Client: A methionine in a loop of my target, a lipoprotein from Enterobacterales, sits ringed by hydrophobic side chains from an antibody Fv.

The target sequence is: MKRTILLVLITASLLLAGCGEKTPKCGSDDAKKLVVDIARKTIEKAMTLDKDVRITVENVRTISHESGLDVYQCAADLTFTKPGLKNSLPITYRVQKTDEGKGLFYINVSGL

The starting Fv is: VH: QITLKESGPTLVKPTQTLTLTCTFSGFSLAGALVAASWIRQPPGKALEWLASILLLDFKYYNPSLKSRLTVTKDTSKNQVVLTMTNMDPVDTATYYCARIEHRSLAYWGQGTLVTVSS VL: DIQMTQSPSSLSTSVGDRVTITCRASQDISSYLAWYQQKPGKAPKLLIYDASSLQSGVASRFSGSGSGTDFTFTISSLQPEDVATYFCQQYYSYPYTFGQGTKLEIK

Predicted starting complex, target first:
Amino acid sequence: MKRTILLVLITASLLLAGCGEKTPKCGSDDAKKLVVDIARKTIEKAMTLDKDVRITVENVRTISHESGLDVYQCAADLTFTKPGLKNSLPITYRVQKTDEGKGLFYINVSGL
Amino acid sequence: QITLKESGPTLVKPTQTLTLTCTFSGFSLAGALVAASWIRQPPGKALEWLASILLLDFKYYNPSLKSRLTVTKDTSKNQVVLTMTNMDPVDTATYYCARIEHRSLAYWGQGTLVTVSS
Amino acid sequence: DIQMTQSPSSLSTSVGDRVTITCRASQDISSYLAWYQQKPGKAPKLLIYDASSLQSGVASRFSGSGSGTDFTFTISSLQPEDVATYFCQQYYSYPYTFGQGTKLEIK
Repeated sequence: MKRTILLVLITASLLLAGCGEKTPKCGSDDAKKLVVDIARKTIEKAMTLDKDVRITVENVRTISHESGLDVYQCAADLTFTKPGLKNSLPITYRVQKTDEGKGLFYINVSGL
Repeated sequence: QITLKESGPTLVKPTQTLTLTCTFSGFSLAGALVAASWIRQPPGKALEWLASILLLDFKYYNPSLKSRLTVTKDTSKNQVVLTMTNMDPVDTATYYCARIEHRSLAYWGQGTLVTVSS
Repeated sequence: DIQMTQSPSSLSTSVGDRVTITCRASQDISSYLAWYQQKPGKAPKLLIYDASSLQSGVASRFSGSGSGTDFTFTISSLQPEDVATYFCQQYYSYPYTFGQGTKLEIK
């Protein structure tokens, strides 16, 4: 696995560089981790949230994959868990690479 | 225009339970990043944070008052409700609700004075 | 709990003067600090958030600076309508805590 480079960009989104030139799939561990990081940062800018709240990406679905540009459109549930409480928020996210980056990928999250 | 209005009793007897309602206008409580707080101010004294209710029903309470406080959100009525049990004359204060934006208390209601006396 | 200590507790000065109020946190709160103005009989009004960001609709004579534990609120040229009590507040962690306030008066 080649070195991963992480940048924050999508109006509170993160860039992740992976192996080769393929865009990470919607359900990949790299995509899910980046969605969680984006969600936590976005929420923490709006409000103060405990460190013990866990955020996971569940029920991942690929809505479309535009093969020419290698762009994924994704849907999922963003699940928040703490003792005695589990709630989910429907989200969509788009996974794409940049033409200018050296294997960098964007994720743009909607629904927050 | 976002406005908040506190409503409830202005006079409460010691040991009674206070219930205050904050009604939001110009803004929906159904949003994912919506958060609100209750704050009080005894006459001539500093502000004291009571409780916050965050996204997906996450709640935080002032530890010194936690056993007496309950905060809830009713998105269908666009309301946040505070309940405070076992009221005492030292709880006499103006009670405010506020909307959290950028982690801070960006929009405040006008406040309601609650007097606790026999 | 994070204590917020404001200084001075009261201040009397003249229209046009520069006003400085300080707030010290008992531990590092990064830049998670707000400044509020409260006029008698009214609710607090947010002026500054995140230590230095001006809230929408707030006059540019108000400003804030600092990070960590030491924070400063400034009115560049005092106006008659600025007579109020000013509070700092941290939102780094729960419980949220306020300074005791600075009462500002005009001579």

Consultant: That is Met47. Every structure and outcome here reflects how a computer model sees the interface, and none is a laboratory measurement. Binder residues carry VH or VL and are numbered sequentially along each chain; residues without a prefix are the target's. Each variant is compared with the parent sequence, the best design so far.

Client: VH Ala35 and VH Ile100 both rest against Met47. How would you classify the effect of VH Ala35 to Ile with VH Ile100 to Ala?

Consultant: Predicted binding is decreased. Neither position holds Met47 now, and VH Ala100 only grazes Ala46. Bulk added at one position apparently cannot replace bulk removed at the other.

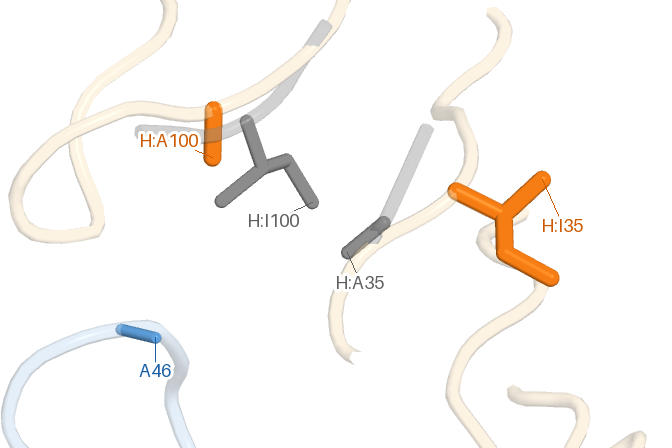
VH Ala35 to Ile and VH Ile100 to Ala near Ala46, with the parent overlaid on the new pose, old side chains gray, new ones orange and target residues blue. In every panel, a dashed line is a polar contact in that particular model; some don't hold up in repeat predictions, and the text doesn't count them.

Client: VH Arg103 hydrogen-bonds to the Glu44 backbone, lies against Lys45 and Met47, and pairs backbones with Ala46. What's the binding outcome of VH Arg103 to Ser?

Consultant: A large predicted reduction, with no reliable placement on the target. Serine is probably too short to reach the Glu44 backbone or cover this helix end.

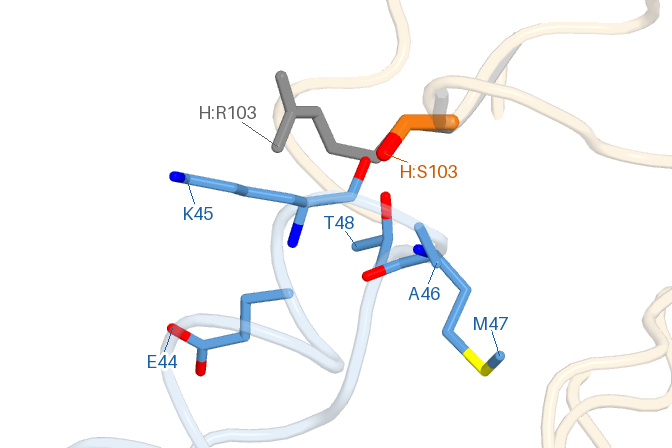
VH Arg103 to Ser, laid onto the parent's pose, beside Glu44 through Thr48.

Client: VH Phe58 contacts Val53, Phe80, Lys82 and Leu85. Is the variant with VH Phe58 to Asp and VH Arg103 to Lys a poorer binder than the parent sequence?

Consultant: Yes, it is predicted to be far poorer, and its pose is uncertain. Aspartate brings charge to a largely hydrophobic patch, while lysine keeps arginine's charge without its branched hydrogen-bonding group. Either could be responsible.

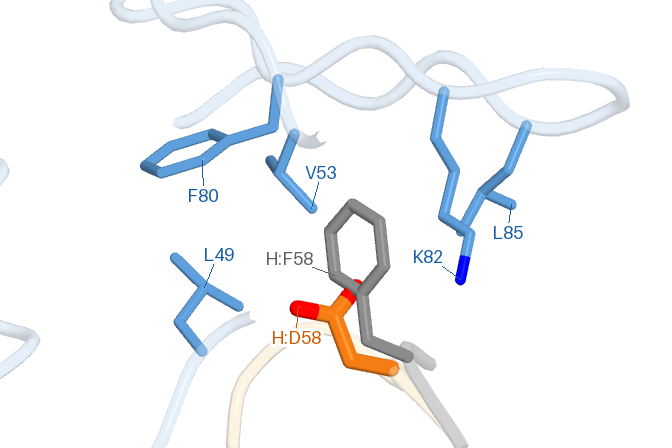
VH Phe58 to Asp, laid onto the parent's pose, near Val53, Phe80, Lys82 and Leu85.

Client: VH Leu56 touches Phe80 and Asn87, with a backbone hydrogen bond to the latter; VH Asp57 has no stable contact. I only have budget for variants that improve binding. Does VH Leu56 to Asn with VH Asp57 to Ser qualify?

Consultant: It doesn't; predicted binding goes down sharply, and no dependable complex emerges. A polar amide probably covers Phe80 less well than leucine, though the serine may contribute.

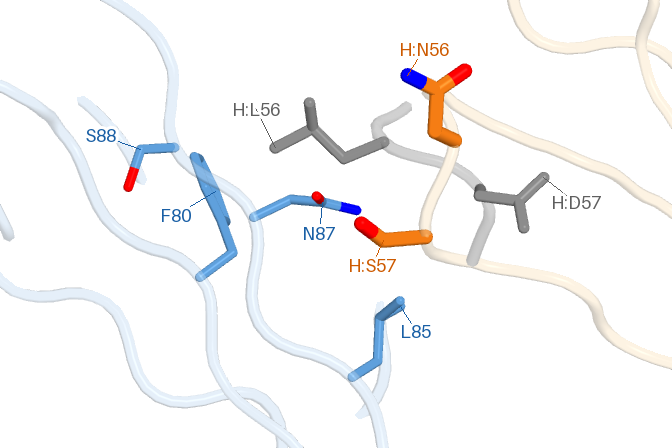
VH Leu56 to Asn and VH Asp57 to Ser, laid onto the parent's pose, near Phe80 and Asn87.

Client: Back at the residues facing Phe80 and the helix end, does VH Phe58 to Glu with VH Arg103 to Asn enhance binding?

Consultant: No, it greatly reduces predicted binding and leaves the pose unresolved. Glutamate may be costly to bury, and asparagine lacks arginine's reach.

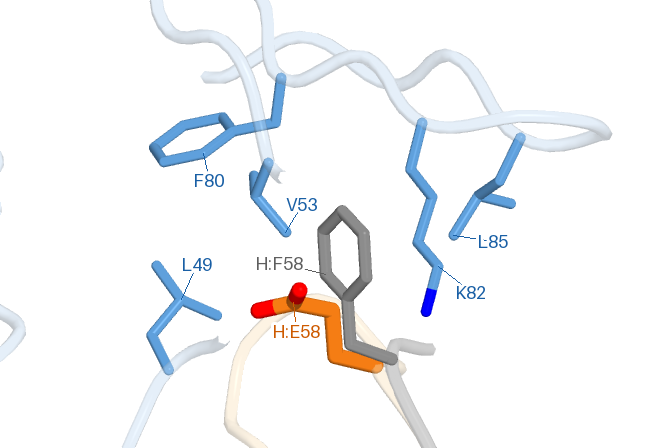
VH Phe58 to Glu, laid onto the parent's pose, near Val53, Phe80 and Leu85.

Client: If we mutate only VH Arg103 to Ile, at that contact with Glu44 through Met47, do we lose affinity?

Consultant: Yes, predicted affinity falls steeply, with no trustworthy pose. Taken with the serine variant, this suggests that the position needs both length and hydrogen-bond donors.

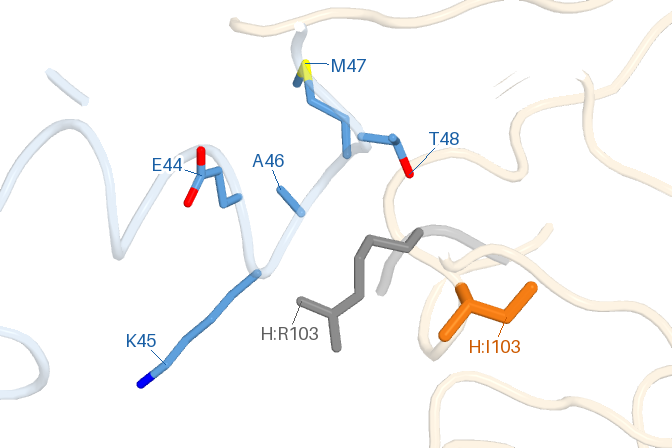
VH Arg103 to Ile, laid onto the parent's pose, beside Glu44 through Thr48.

Client: VH Val34 just brushes Met47, as VH His102 does Lys45 and Ala46. Classify VH Val34 to Glu with VH His102 to Phe: is binding increased, decreased or unchanged?

Consultant: About unchanged in the prediction, so the parent sequence stays. VH Glu34 makes no lasting contact, VH Phe102 skims the same residues, and VH Ala35 loses touch with Met47. Both mutated positions seem peripheral enough to tolerate these side chains.

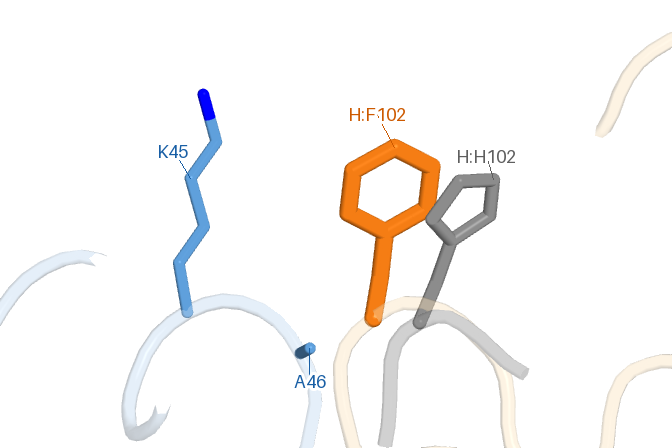
VH His102 to Phe beside Lys45 and Ala46.

Client: VH Leu54 sits against Met47. What's the outcome of VH Leu54 to Glu, together with VH His102 to Asp near Ala46?

Consultant: A large reduction in computed binding, without a settled pose. A carboxylate beside the nonpolar methionine is a likely cause, although aspartate may also be unwelcome near the helix's terminal carbonyls.

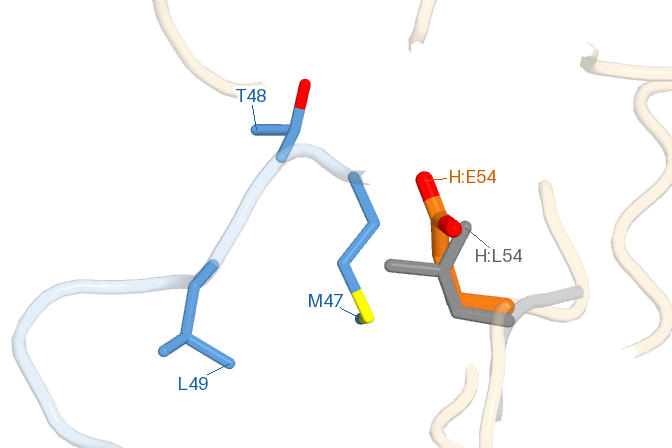
VH Leu54 to Glu beside Met47, Thr48 and Leu49.

Client: VH Tyr60 leans on Asp50 and hydrogen-bonds to its side chain and backbone. Does VH Tyr60 to Lys, with the noncontacting VH Asp57 to Leu, give a poorer binder?

Consultant: Yes, a far poorer one by prediction, with no clear docking. Lysine could in principle pair with Asp50, but may not replace the ring's packing and bonding geometry. The leucine's share is unknown.

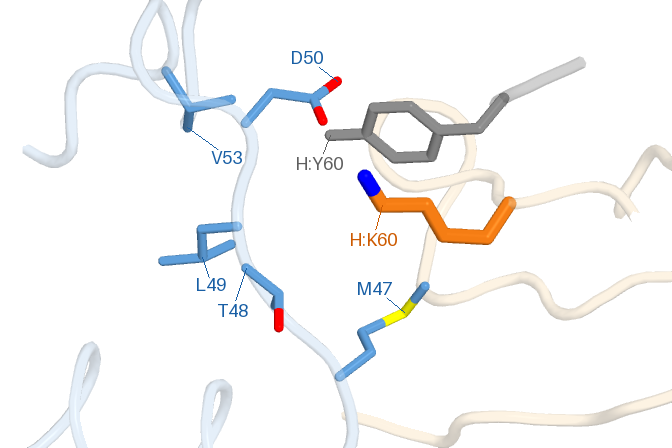
VH Tyr60 to Lys near Leu49, Asp50 and Val53.

Client: VL Tyr94 touches Thr48 and hydrogen-bonds to its backbone. Does VL Tyr94 to Ser, with VH Leu54 to Tyr at Met47, qualify for my budget?

Consultant: It doesn't; expected binding drops a long way, and the arrangement is uncertain. Serine may fall short of Thr48, while tyrosine may crowd Met47.

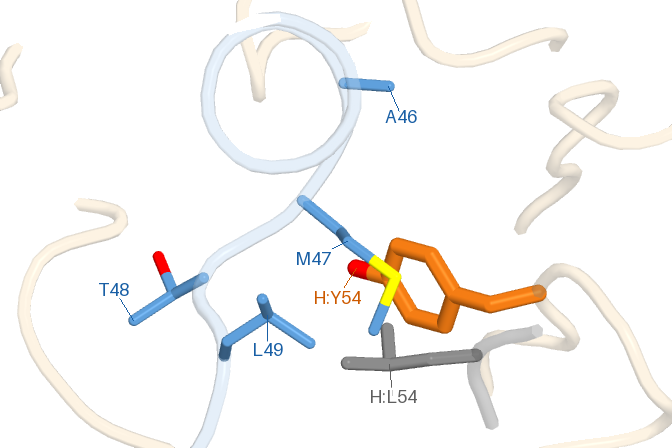
VH Leu54 to Tyr beside Ala46 through Leu49.

Client: VH Glu101 makes only glancing contact with Ala46. Does VH Glu101 to Asp, with VH Phe58 to His on the Phe80 patch, enhance binding?

Consultant: No, modelled binding is much reduced, with no convincing pose. Histidine may be too polar for that patch, or the shorter acid may disturb CDR-H3.

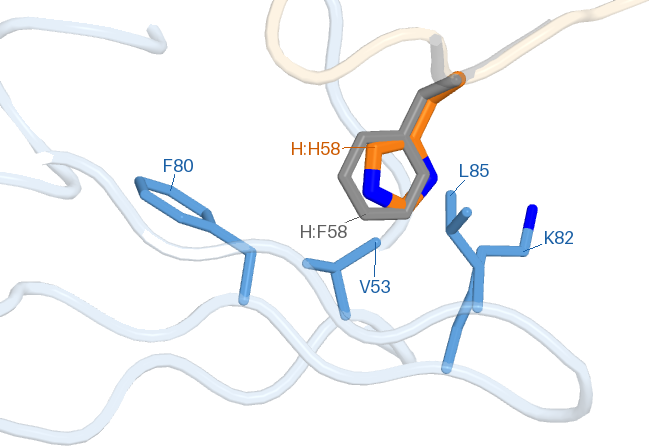
VH Phe58 to His, laid onto the parent's pose, near Val53, Phe80, Lys82 and Leu85.

Client: VH Ala32, in CDR-H1, meets Leu89 and Leu112. If we make VH Ala32 to Val, do we lose affinity?

Consultant: No, we gain a great deal of predicted affinity, and this becomes the parent sequence. Valine touches the same leucines, so its extra methyl groups probably fill the space between them more snugly.

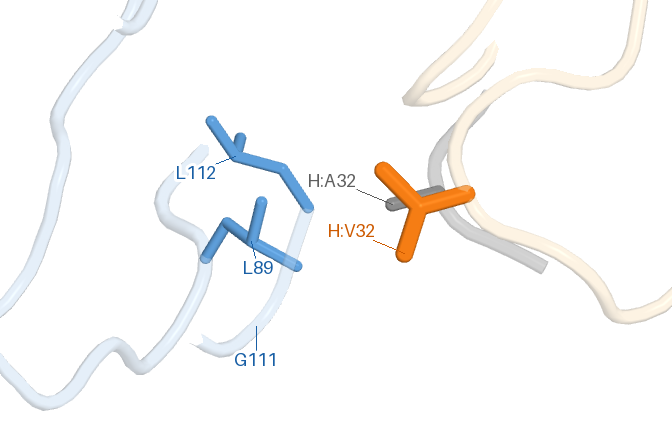
VH Ala32 to Val beside Leu89, Gly111 and Leu112.

Client: VH Ala35 and VH Leu54 both border Met47. How would you classify VH Ala35 to Gly with VH Leu54 to Tyr?

Consultant: Predicted binding is greatly decreased. VH Tyr54 reaches Met47 and Leu49, but VH Gly35 and VH Leu33 lose Met47. VH Leu56 gives up Phe80 and its bond to Asn87, contacts that pass to VH Val32 and VH Leu55, respectively. The larger ring, the missing methyl or both seem to shift the fit around the methionine.

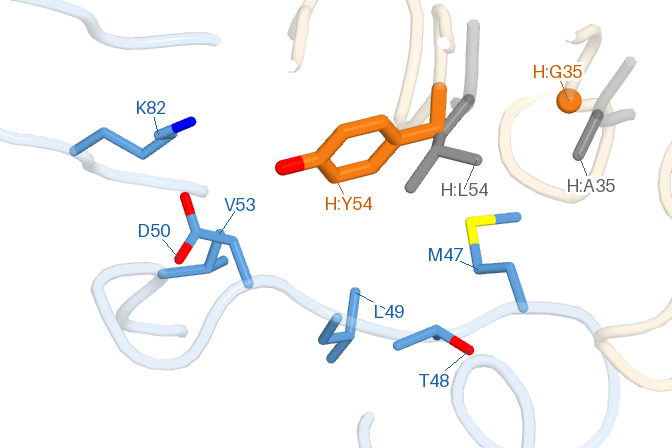
VH Leu54 to Tyr and VH Ala35 to Gly near Met47, Thr48 and Leu49.

Client: VL Tyr91 hydrogen-bonds to Thr48 through its own backbone, while VL Tyr96 both touches and hydrogen-bonds to that threonine. What's the outcome of VL Tyr91 to Thr with VL Tyr96 to Leu?

Consultant: An improvement in predicted binding, and both join the parent sequence. VL Thr91 keeps the backbone bond, and VL Leu96 keeps only the packing. VH Arg103 now hydrogen-bonds to Thr48 and leaves Lys45, while VH Tyr60 loses its bond to the Asp50 backbone. The smaller side chains may let the arginine reach Thr48, but neither mutation can be credited alone.

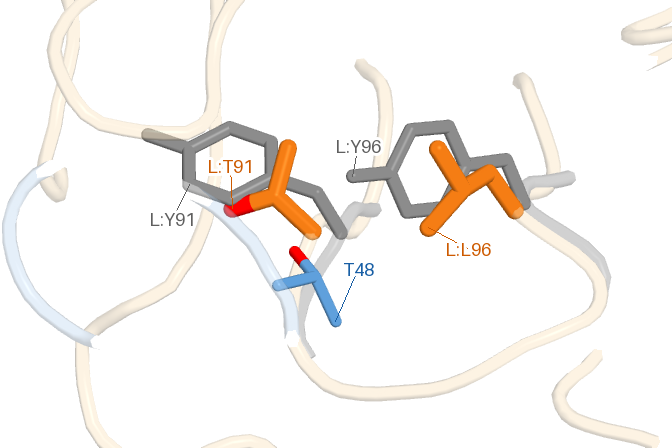
VL Tyr91 to Thr and VL Tyr96 to Leu beside Thr48.

Client: VH Val32 contacts Leu89 and Leu112, and VH Phe58 now contacts Phe80, Lys82 and Leu85. Is VH Val32 to Ile with VH Phe58 to Tyr a poorer binder?

Consultant: Yes, much poorer as modelled, with no reliable pose. Both mutations look conservative, but isoleucine may overfill the space by the leucines, or the hydroxyl may suit the hydrophobic patch badly.

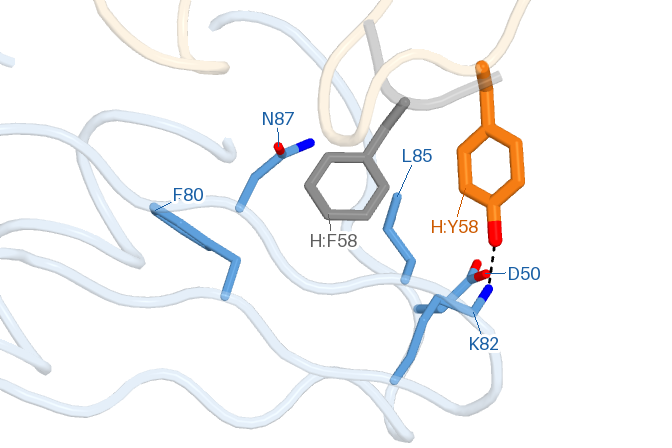
VH Phe58 to Tyr near Phe80, Lys82 and Leu85.

Client: Does VH Phe58 to Ile on that same patch, with VH His102 to Arg at the fringe of Lys45 and Ala46, qualify for my budget?

Consultant: It qualifies; predicted binding goes up, and both are carried forward. VH Ile58 keeps Phe80 and Leu85 and trades Lys82 for Leu49 and Val53. VH Arg102 pairs backbones with Ala46, the VH Lys59 backbone bonds to Lys82, and VH Tyr60 bonds to Asp52 and the Asp50 backbone. A compact nonpolar side chain may seat CDR-H2 better, though the arginine could matter too.

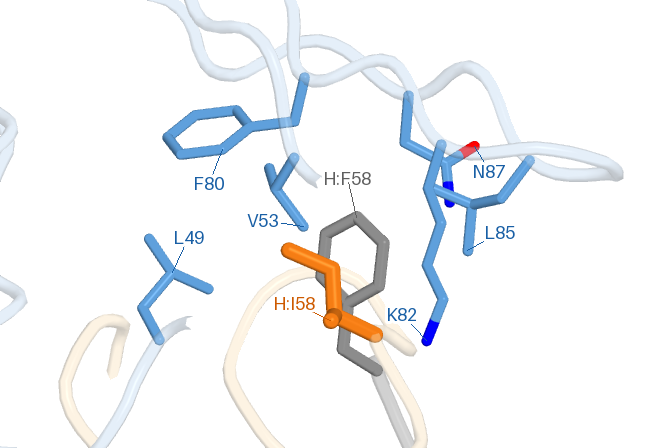
VH Phe58 to Ile near Leu49, Val53, Phe80 and Leu85.

Client: VH Leu55 nestles against Ile43, Met47 and Phe80. VH Leu56 covers Phe80 and Asn87 through Leu89, with its backbone bond to Asn87. Does VH Leu55 to Asn with VH Leu56 to Ile enhance binding?

Consultant: No, it strongly reduces predicted binding. VH Asn55 has no stable contact, and VH Ile56 retains only Phe80 and the backbone bond. VH Val32 also loses Leu89, VH Ile58 loses Leu49, and VH Lys59 loses Lys82. A polar residue amid this hydrophobic cluster plausibly loosens it, and isoleucine's different branching may add to that.

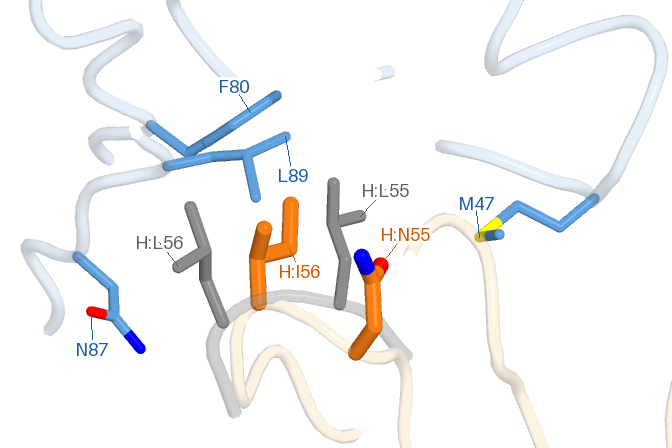
VH Leu55 to Asn and VH Leu56 to Ile, with the parent overlaid on the new pose, near Met47, Phe80, Asn87 and Leu89.

Client: Which design ranks best overall?

Consultant: The one combining VH Ala32 to Val, VH Phe58 to Ile, VH His102 to Arg, VL Tyr91 to Thr and VL Tyr96 to Leu. It is predicted to bind far better than the start, with a confidently modelled interface.

Its sequence is: VH: QITLKESGPTLVKPTQTLTLTCTFSGFSLAGVLVAASWIRQPPGKALEWLASILLLDIKYYNPSLKSRLTVTKDTSKNQVVLTMTNMDPVDTATYYCARIERRSLAYWGQGTLVTVSS VL: DIQMTQSPSSLSTSVGDRVTITCRASQDISSYLAWYQQKPGKAPKLLIYDASSLQSGVASRFSGSGSGTDFTFTISSLQPEDVATYFCQQTYSYPLTFGQGTKLEIK

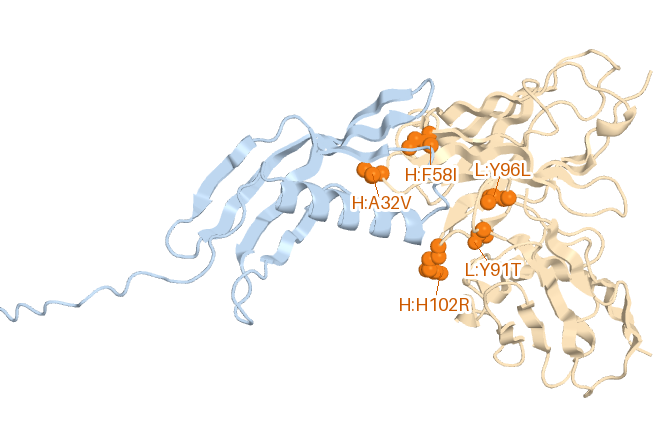
The whole final complex, with the target pale blue, the binder pale orange and side chains that differ from the start as orange spheres.

Client: So what does this target want from a binder?

Consultant: The predictions favor an aliphatic enclosure for Met47, made of VH Leu33, VH Ala35, VH Leu54, VH Leu55 and VH Ile100. Beside it, they favor moderately sized nonpolar side chains: VH Val32 against Leu89 and Leu112, VH Leu56 along the Asn87 strand, and VH Ile58 on the Phe80 patch.

Around that core they favor hydrogen bonds, many to the target's backbone. VH Arg103 supplies a long donor for Glu44 and Thr48, VH Arg102 meets Ala46 through its backbone, and VH Tyr60 engages Asp50 and Asp52. VL Thr91, VL Tyr94 and VL Leu96 surround Thr48.

They argue against replacing VH Arg103, putting polar or charged groups against Met47 or Phe80, and redistributing bulk around the methionine. Only the preferences for VH Val32 and VH Arg103 rest on single mutations; the others are inferred from paired mutations and modelled contacts.